# Mutations in an antibody Fv against a DUF6504 family protein

The target was a DUF6504 family protein from Rhodobacterales.

Target sequence: MPRPLLLWRPEPVTAPDTPRPPRTFRWRGRDWQASAQTGPERIAPEWWLDDPDWRSGPRDYWRVDTDRGERLWLFYAHGGATSSGWFCQGSFA

Starting Fv, numbered sequentially along each chain: VH: EVQLQQSGPELVQPGASVKISCKTSGYSFTDYDMHWVKQSHGKSLEWIGGIDPEDGYISYKQSFKDKATLTVDKSSSTAYMELNSLTSEDSAVYYCATLLFAYWGQGTLVTVSA VL: DILLTQSPAILSVSPGERVSFSCRASQSVGGALHWFQQRINGSPRLLIEYANNLASGIPSRFSGSGSGTDFTLTINSVESEDIADYYCQQTDLYPYTFGSGTKLEIK

Predicted starting complex, target first:
Amino acid sequence: MPRPLLLWRPEPVTAPDTPRPPRTFRWRGRDWQASAQTGPERIAPEWWLDDPDWRSGPRDYWRVDTDRGERLWLFYAHGGATSSGWFCQGSFA
Amino acid sequence: EVQLQQSGPELVQPGASVKISCKTSGYSFTDYDMHWVKQSHGKSLEWIGGIDPEDGYISYKQSFKDKATLTVDKSSSTAYMELNSLTSEDSAVYYCATLLFAYWGQGTLVTVSA
Amino acid sequence: DILLTQSPAILSVSPGERVSFSCRASQSVGGALHWFQQRINGSPRLLIEYANNLASGIPSRFSGSGSGTDFTLTINSVESEDIADYYCQQTDLYPYTFGSGTKLEIK
């Protein structure tokens, strides 16, 4: 999976609470339709570091190509100590 | 307070065109898609399409792709829909809606008569 | 296109009764199903988004349930101001579609 061009703090994505990328999702006030998805790549917090972000549990990262031409880096958080859900953390060229 | 104010009712002849405006206030116009919806008398609501005011990206229902043209004017925070080659089947109330269908205009009645 | 079938076409109830509106999709829409109210001469008003989330400013007597293909809007205790047409909408797949509506009447 190529590295994203831009990264930002995780932003919430409104979509069904399942590990499979949705056909449409709501992000930044818009509805987006996925045309392709590549993944998952599972990333978990480093267990030997005292990292508060590991409370969200493992993350399944997906590259999602959209109907608008944006190529987004979405992840599904499995929700360790917090609620599960979809987030957007970057974009690809 | 979010407001969507549509242009007034239109009475037009078959074959003409009409351009409906939807002037917005109370939110950041370019942050949300603007959608257009048709409601014919005695019929349900029908999604026409949506436009992203930031970059002009448009999604149409296929049946409206040659009927409707969606545009925006960022400087006036106004969305437009032009309907061409009007027939009696185009007589309906037309709505604009934004913030993911949470806010709707008051509707614009279009009546196509001979 | 995803067809949304609403039943019944007309519901007649007395004030204070519990009423349920049905919406069935021709294929799964997951949770991307929304409910709208339209009073006579009014614009549609969002009631429920994503099957079961009450929209801002909507009274708690309204609730929604369902997923996949079968969805329900419920008014726990009908009030006279609830007289309206009710529509479901899916936003899972373009083109977005609406149901045919259910009219709520007071006996």
């Amino acid at each position: 999976m190529p590295r994203p061009l831009l990264l930002w703090r995780p932003e919430p994505v409104t979509a069904p609470d399942t590990p499979r990328p949705p056909r449409t999702f709501r992000w930044r006030g818009r509805d987006w339709q996925a045309s392709a998805q590549t993944g998952p790549e599972r990333i978990a917090p480093e267990w030997w570091l005292d990292d508060p972000d590991w409370r969200s549990g493992p993350r399944d990262y997906w590259r999602v190509d959209t109907d608008r031409g944006e190529r987004l880096w979405l992840f599904y958080a499995h929700g360790g100590a917090t609620s599960s859900g979809w987030f957007c953390q970057g974009s690809f060229a | 307070e979010v407001q969507l104010q549509q242009s007034g009712p239109e009475l037009v002849q078959p074959g003409a065109s009409v351009k409906i405006s939807c002037k917005t206030s109370g939110y950041s116009f370019t942050d949300y898609d603007m959608h257009w919806v048709k409601q014919s008398h005695g019929k349900s609501l029908e999604w026409i399409g949506g436009i992203d005011p930031e970059d002009g990206y448009i999604s149409y229902k296929q049946s409206f792709k040659d009927k409707a043209t969606l545009t925006v004017d960022k400087s006036s925070s106004t969305a437009y829909m032009e309907l061409n080659s009007l027939t009696s089947e185009d007589s309906a109330v037309y709505y604009c809606a934004t913030l993911l269908f949470a806010y709707w205009g008051q509707g614009t009645l279009v009546t196509v008569s001979a | 296109d995803i067809l949304l079938t609403q039943s019944p076409a007309i519901l007649s109830v007395s004030p204070g009764e519990r009423v349920s509106f049905s919406c069935r999709a021709s294929q799964s829409v997951g949770g991307a199903l929304h409910w709208f109210q339209q009073r006579i001469n009014g614009s549609p008003r969002l009631l429920i988004e994503y099957a079961n989330n009450l929209a801002s400013g909507i009274p708690s007597r309204f609730s929604g349930s369902g997923s996949g293909t079968d969805f329900t809007l419920t008014i726990n205790s009908v009030e006279s101001e609830d007289i309206a047409d009710y529509y479901c909408q899916q936003t899972d797949l373009y083109p977005y579609t609406f149901g045919s509506g259910t009219k709520l009447e007071i006996k």

The structures and binding effects described here are computed predictions, plausible but unmeasured.

## VH Y57H

Y57H in CDR-H2 was predicted to be harmless but brought no gain, so the starting Fv remained the working design. VH Tyr57 had rested against target Asp67 and Arg68 and hydrogen-bonded to the Asp67 backbone. Histidine kept only the Arg68 contact, suggesting that a flat ring against this arginine mattered more than the hydrogen bond.

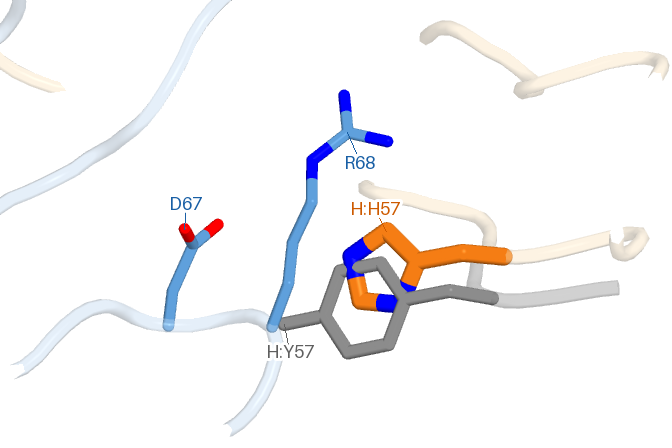
VH Y57H, with the old side chain in gray, the new one in orange and target Asp67 and Arg68 in blue. Dashes in these pictures mark polar contacts in a single prediction; a bond that most other predictions lack is treated as absent in the text.

## VL Y94K

Predicted affinity held about level with Y94K in CDR-L3, and the mutation was not kept. VL Tyr94 had packed against target Gln33. Lysine instead formed a salt bridge with target Asp67, but also brought its positive charge close to target Arg68. The new attraction may have been offset by this repulsion and the lost packing.

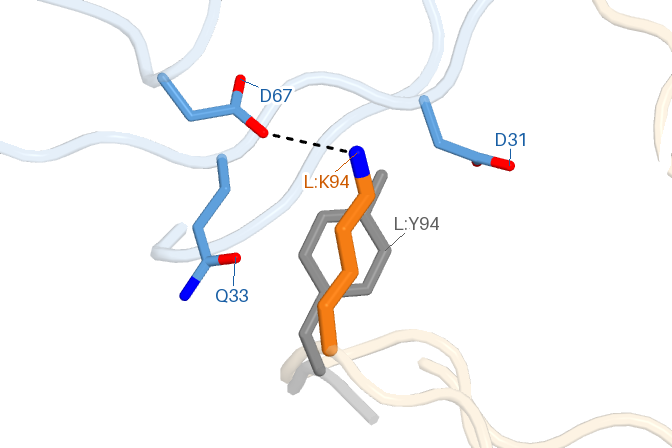
VL Y94K with target Asp31, Gln33 and Asp67.

## VL D92G

The D92G variant, altered in CDR-L3, underperformed the working design in silico and was dropped. VL Asp92 had formed a salt bridge with target Arg23 and, through its own backbone, a hydrogen bond to target Thr24. The variant could not be placed reliably on the target, but glycine cannot pair with an arginine, and that loss probably contributed.

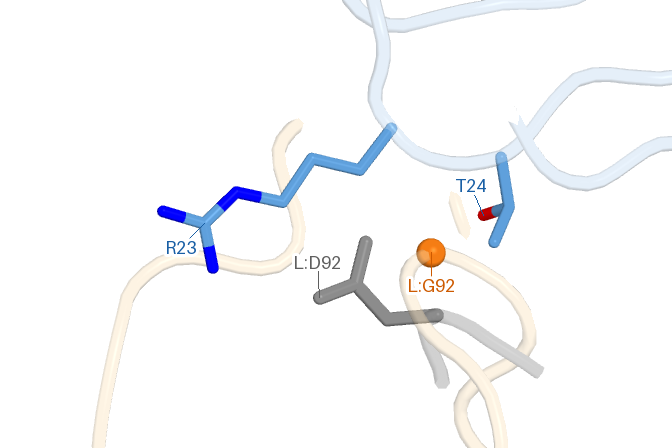
VL D92G beside target Arg23 and Thr24.

## VH D52N

D52N in CDR-H2 was predicted to diminish binding greatly and was rejected. VH Asp52 had lain against target Arg30 and formed salt bridges with both Arg30 and Arg68. No dependable model of the new complex emerged. Because asparagine is nearly the same size as aspartate but neutral, the result pointed to a need for negative charge at this arginine pair.

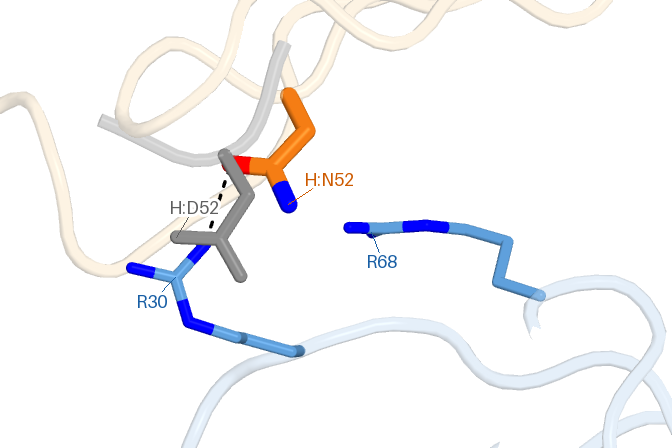
VH D52N with target Arg30 and Arg68.

## VH L100K

The predicted effect of L100K in CDR-H3 was neutral, and leucine stayed. Lysine packed against target Arg26 as VH Leu100 had, while VL Tyr50 lost its contact with that arginine. Tolerance of a positive side chain beside a positive target residue suggested that the leucine's hydrophobic contact contributed little.

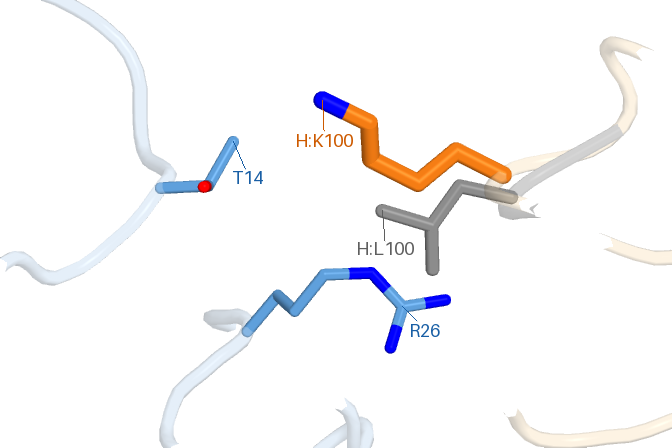
VH L100K near target Thr14 and Arg26, with the previous binder superimposed on the new pose.

## VH D52L

Predicted affinity fell sharply with D52L in CDR-H2, which was discarded. Leucine branches as aspartate does but is nonpolar, so it could not replace the salt bridges from VH Asp52 to target Arg30 and Arg68. The variant's binding geometry was uncertain, although a second large loss with an uncharged residue strengthened the case for an acid here.

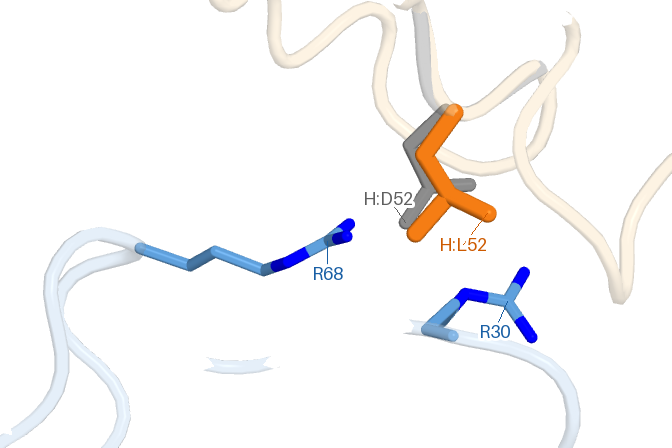
VH D52L superimposed on the earlier design's pose, with target Arg30 and Arg68.

## VL Y94D

Y94D in CDR-L3 was predicted to be very harmful and was not adopted. It removed the ring that had met target Gln33, and the new contacts could not be assigned with confidence. Since lysine at this position had reached target Asp67, aspartate may have been repelled by that acid while being too short to replace the packing.

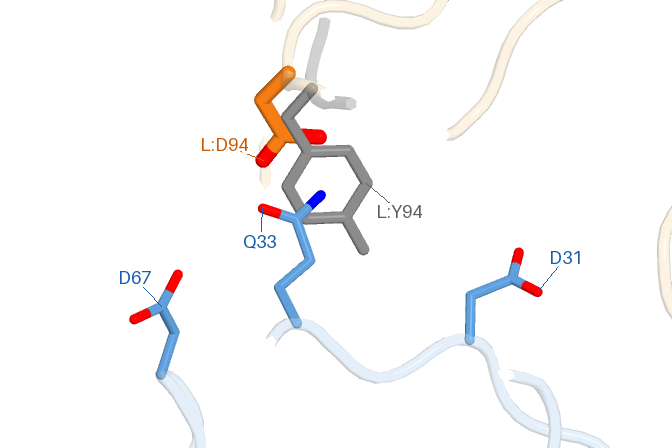
VL Y94D alongside target Asp31, Gln33 and Asp67.

## VH E54W

E54W in CDR-H2 had a negative predicted effect, so glutamate was retained. VH Glu54 had only grazed target Arg30, and the variant had no trustworthy bound structure, so the contacts did not explain the loss. Crowding by the large indole and weaker long-range attraction to the arginine were both possible.

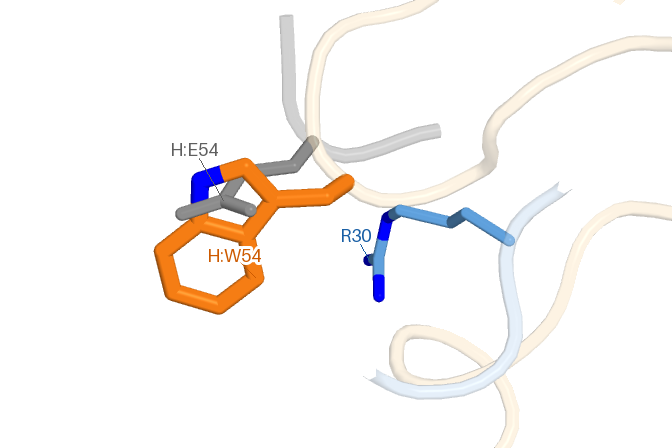
VH E54W near target Arg30.

## VL Y94M

Y94M in CDR-L3 was predicted to boost binding and entered the working design. VL Met94 preserved the packing that tyrosine had made against target Gln33 and added a hydrogen bond from its own backbone to that residue. A flexible, uncharged side chain may have let the loop settle more favorably, without the charge conflicts that lysine and aspartate appeared to bring.

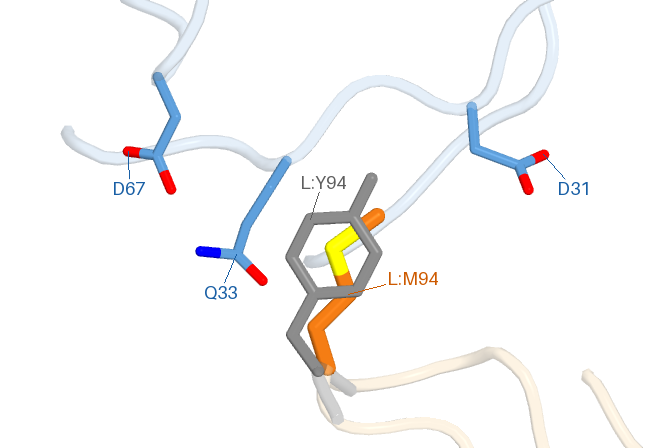
VL Y94M with target Asp31, Gln33 and Asp67.

## VH Y57L

With Y57L in CDR-H2, the variant fell far below the new working design in predicted affinity, and tyrosine was kept. Leucine lacks both the ring and the hydroxyl of VH Tyr57, which had engaged target Asp67 and Arg68, and its own placement was unresolved. Histidine had given up the hydrogen bond at no evident cost, so loss of the aromatic ring was the likelier cause.

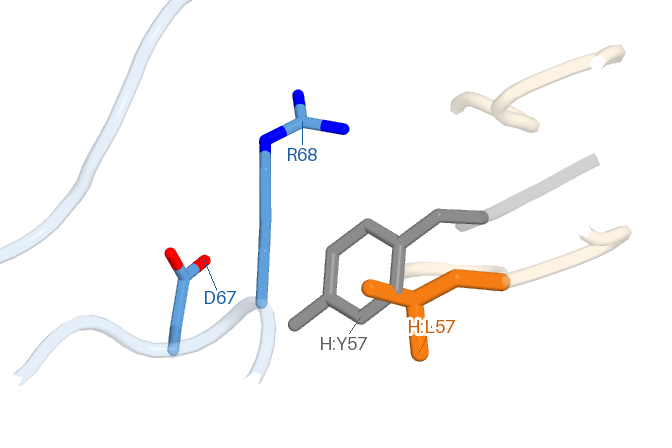
VH Y57L beside target Asp67 and Arg68.

## VL G30D

Predicted affinity rose with G30D in CDR-L1, which joined VL Y94M in the working design. VL Gly30 had made no consistent contact with the target. Aspartate packed against target Pro16 and formed a salt bridge with target Arg20, both loop residues. The gain probably came from giving an unused position a side chain that complemented the nearby positive charge.

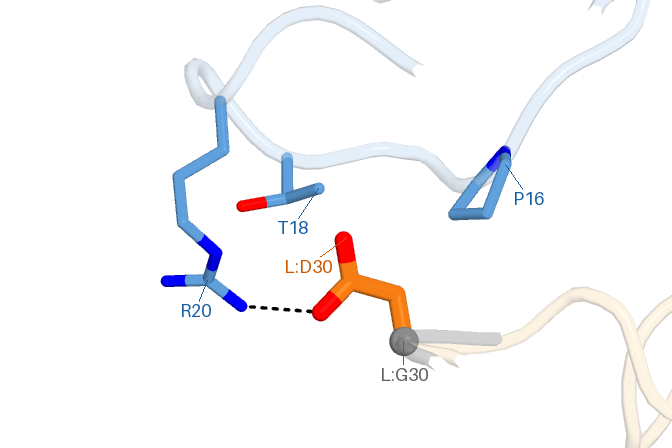
VL G30D with target Pro16, Thr18 and Arg20.

## VH D52N with VL G30D and Y94M present

Repeated on the updated working design, D52N in CDR-H2 again underperformed by a wide margin in silico and was rejected. This time the contacts could be modelled. VH Asn52 still packed against target Arg30 and hydrogen-bonded to it, but the salt bridges made by aspartate were gone.

The changes extended to neighboring residues. VH Asp33 lost its salt bridge to target Arg68, and VH Tyr57 lost its packing and hydrogen bond with target Asp67. VH Asp55 paired with target Arg68 instead, apparently without making up the deficit. The charge on VH Asp52 thus seemed to help organize the surrounding interface.

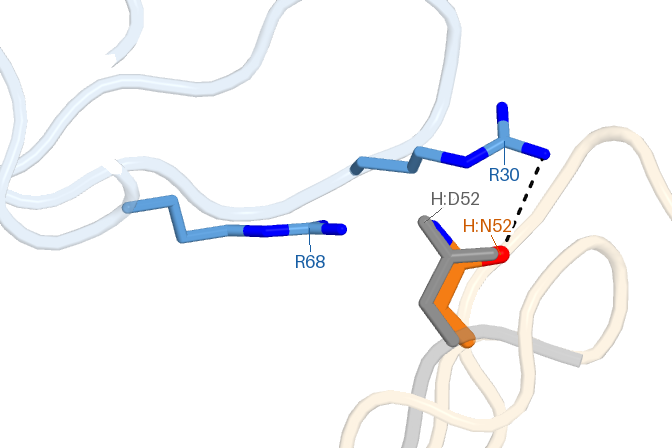
VH D52N in the updated design, with target Arg30 and Arg68.

## VL D92I

The predicted effect of D92I in CDR-L3 was strongly negative, and the working design was unchanged. VL Asp92 had paired with target Arg23 while its backbone hydrogen-bonded to both the backbone and side chain of target Thr24. Modelling gave no reliable arrangement for the variant. Isoleucine removed the charge, as glycine had, and its branched bulk may also have disturbed those backbone bonds.

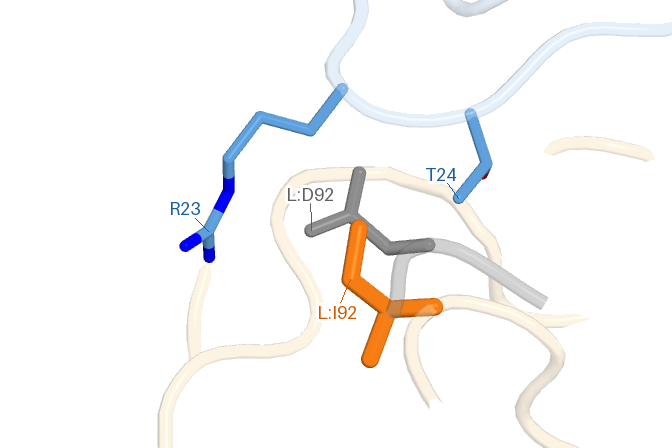
VL D92I near target Arg23 and Thr24.

## VH D33W

D33W in CDR-H1 was predicted to diminish binding severely and was set aside. VH Asp33 had formed a salt bridge with target Arg68, packed against target Arg30 and hydrogen-bonded to the backbones of target Gly29 and Asp31, despite the latter's like charge. Tryptophan only rested against target Asp31.

Hydrogen bonds were also lost between VH Asp31 and target Arg30, VH Tyr57 and target Asp67, and VL Gln27 and target Arg23. In exchange, VH Glu54 contacted target Arg30, VL Asp30 contacted target Thr18, and VH Asp55 formed a salt bridge with target Arg68. The bulky, neutral ring apparently disrupted a polar network worth more than these replacements.

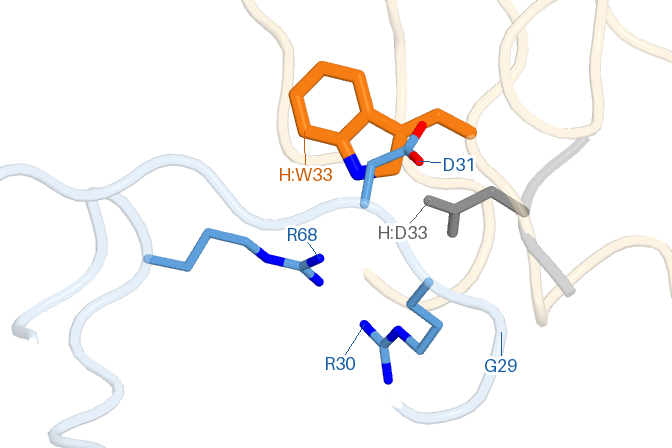
VH D33W with target Gly29, Arg30, Asp31 and Arg68.

## VH L100G

The L100G variant, altered in CDR-H3, outperformed the working design in silico and replaced it. VH Leu100 had packed against target Arg26, whereas glycine scarcely reached it. Elsewhere, VL Asp30 gained a hydrogen bond to target Thr18 and packing against target Arg20. Removing bulk, which lysine had not done, may have let VL sit closer to this target loop.

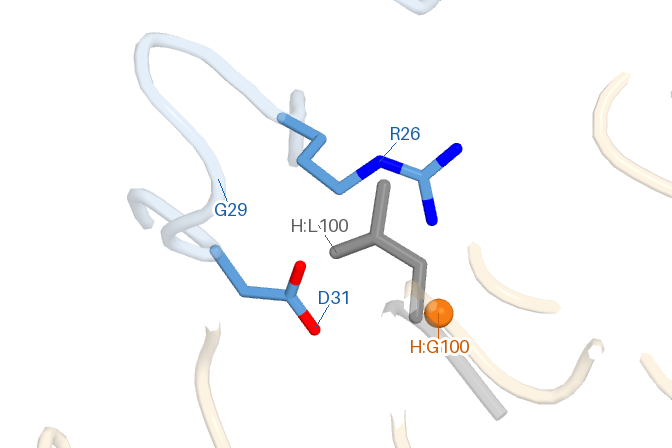
VH L100G near target Arg26, Gly29 and Asp31.

## The final design

The best design combined VL Y94M, VL G30D and VH L100G, and it far outperformed the starting Fv in silico. Its interface was predicted with confidence.

Final sequence: VH: EVQLQQSGPELVQPGASVKISCKTSGYSFTDYDMHWVKQSHGKSLEWIGGIDPEDGYISYKQSFKDKATLTVDKSSSTAYMELNSLTSEDSAVYYCATLGFAYWGQGTLVTVSA VL: DILLTQSPAILSVSPGERVSFSCRASQSVDGALHWFQQRINGSPRLLIEYANNLASGIPSRFSGSGSGTDFTLTINSVESEDIADYYCQQTDLMPYTFGSGTKLEIK

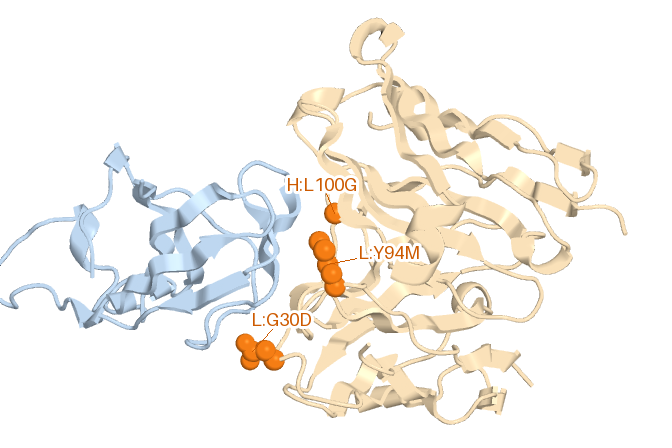
The final complex, with the target in pale blue, the binder in pale orange and the side chains that differ from the start as orange spheres.

## What the predictions favor

Above all, the predictions favored aspartates facing the target's loop arginines. VH Asp33 and Asp52 engaged target Arg30 and Arg68, supported by hydrogen bonds from the backbones of VH Thr30 and Asp31 to target Arg30. At a second patch, VL Asp30 paired with target Arg20, and VL Asp92 with both target Arg20 and Arg23.

Around these charge pairs, the models preferred an aromatic ring at VH 57 against target Arg68 and glycine at VH 100. At VL 94 they preferred flexible, uncharged methionine, which still packed against target Gln33 in the final complex, although its backbone hydrogen bond was no longer seen.

The predictions argued against removing the charge at VH 52 or VL 92, even with a substitution as conservative as VH D52N. They also disfavored tryptophan in place of the acids at VH 33 and 54, and leucine at VH 57. Added negative charge was predicted to help at VL 30, beside an arginine, but to be very harmful at VL 94, near target Asp67.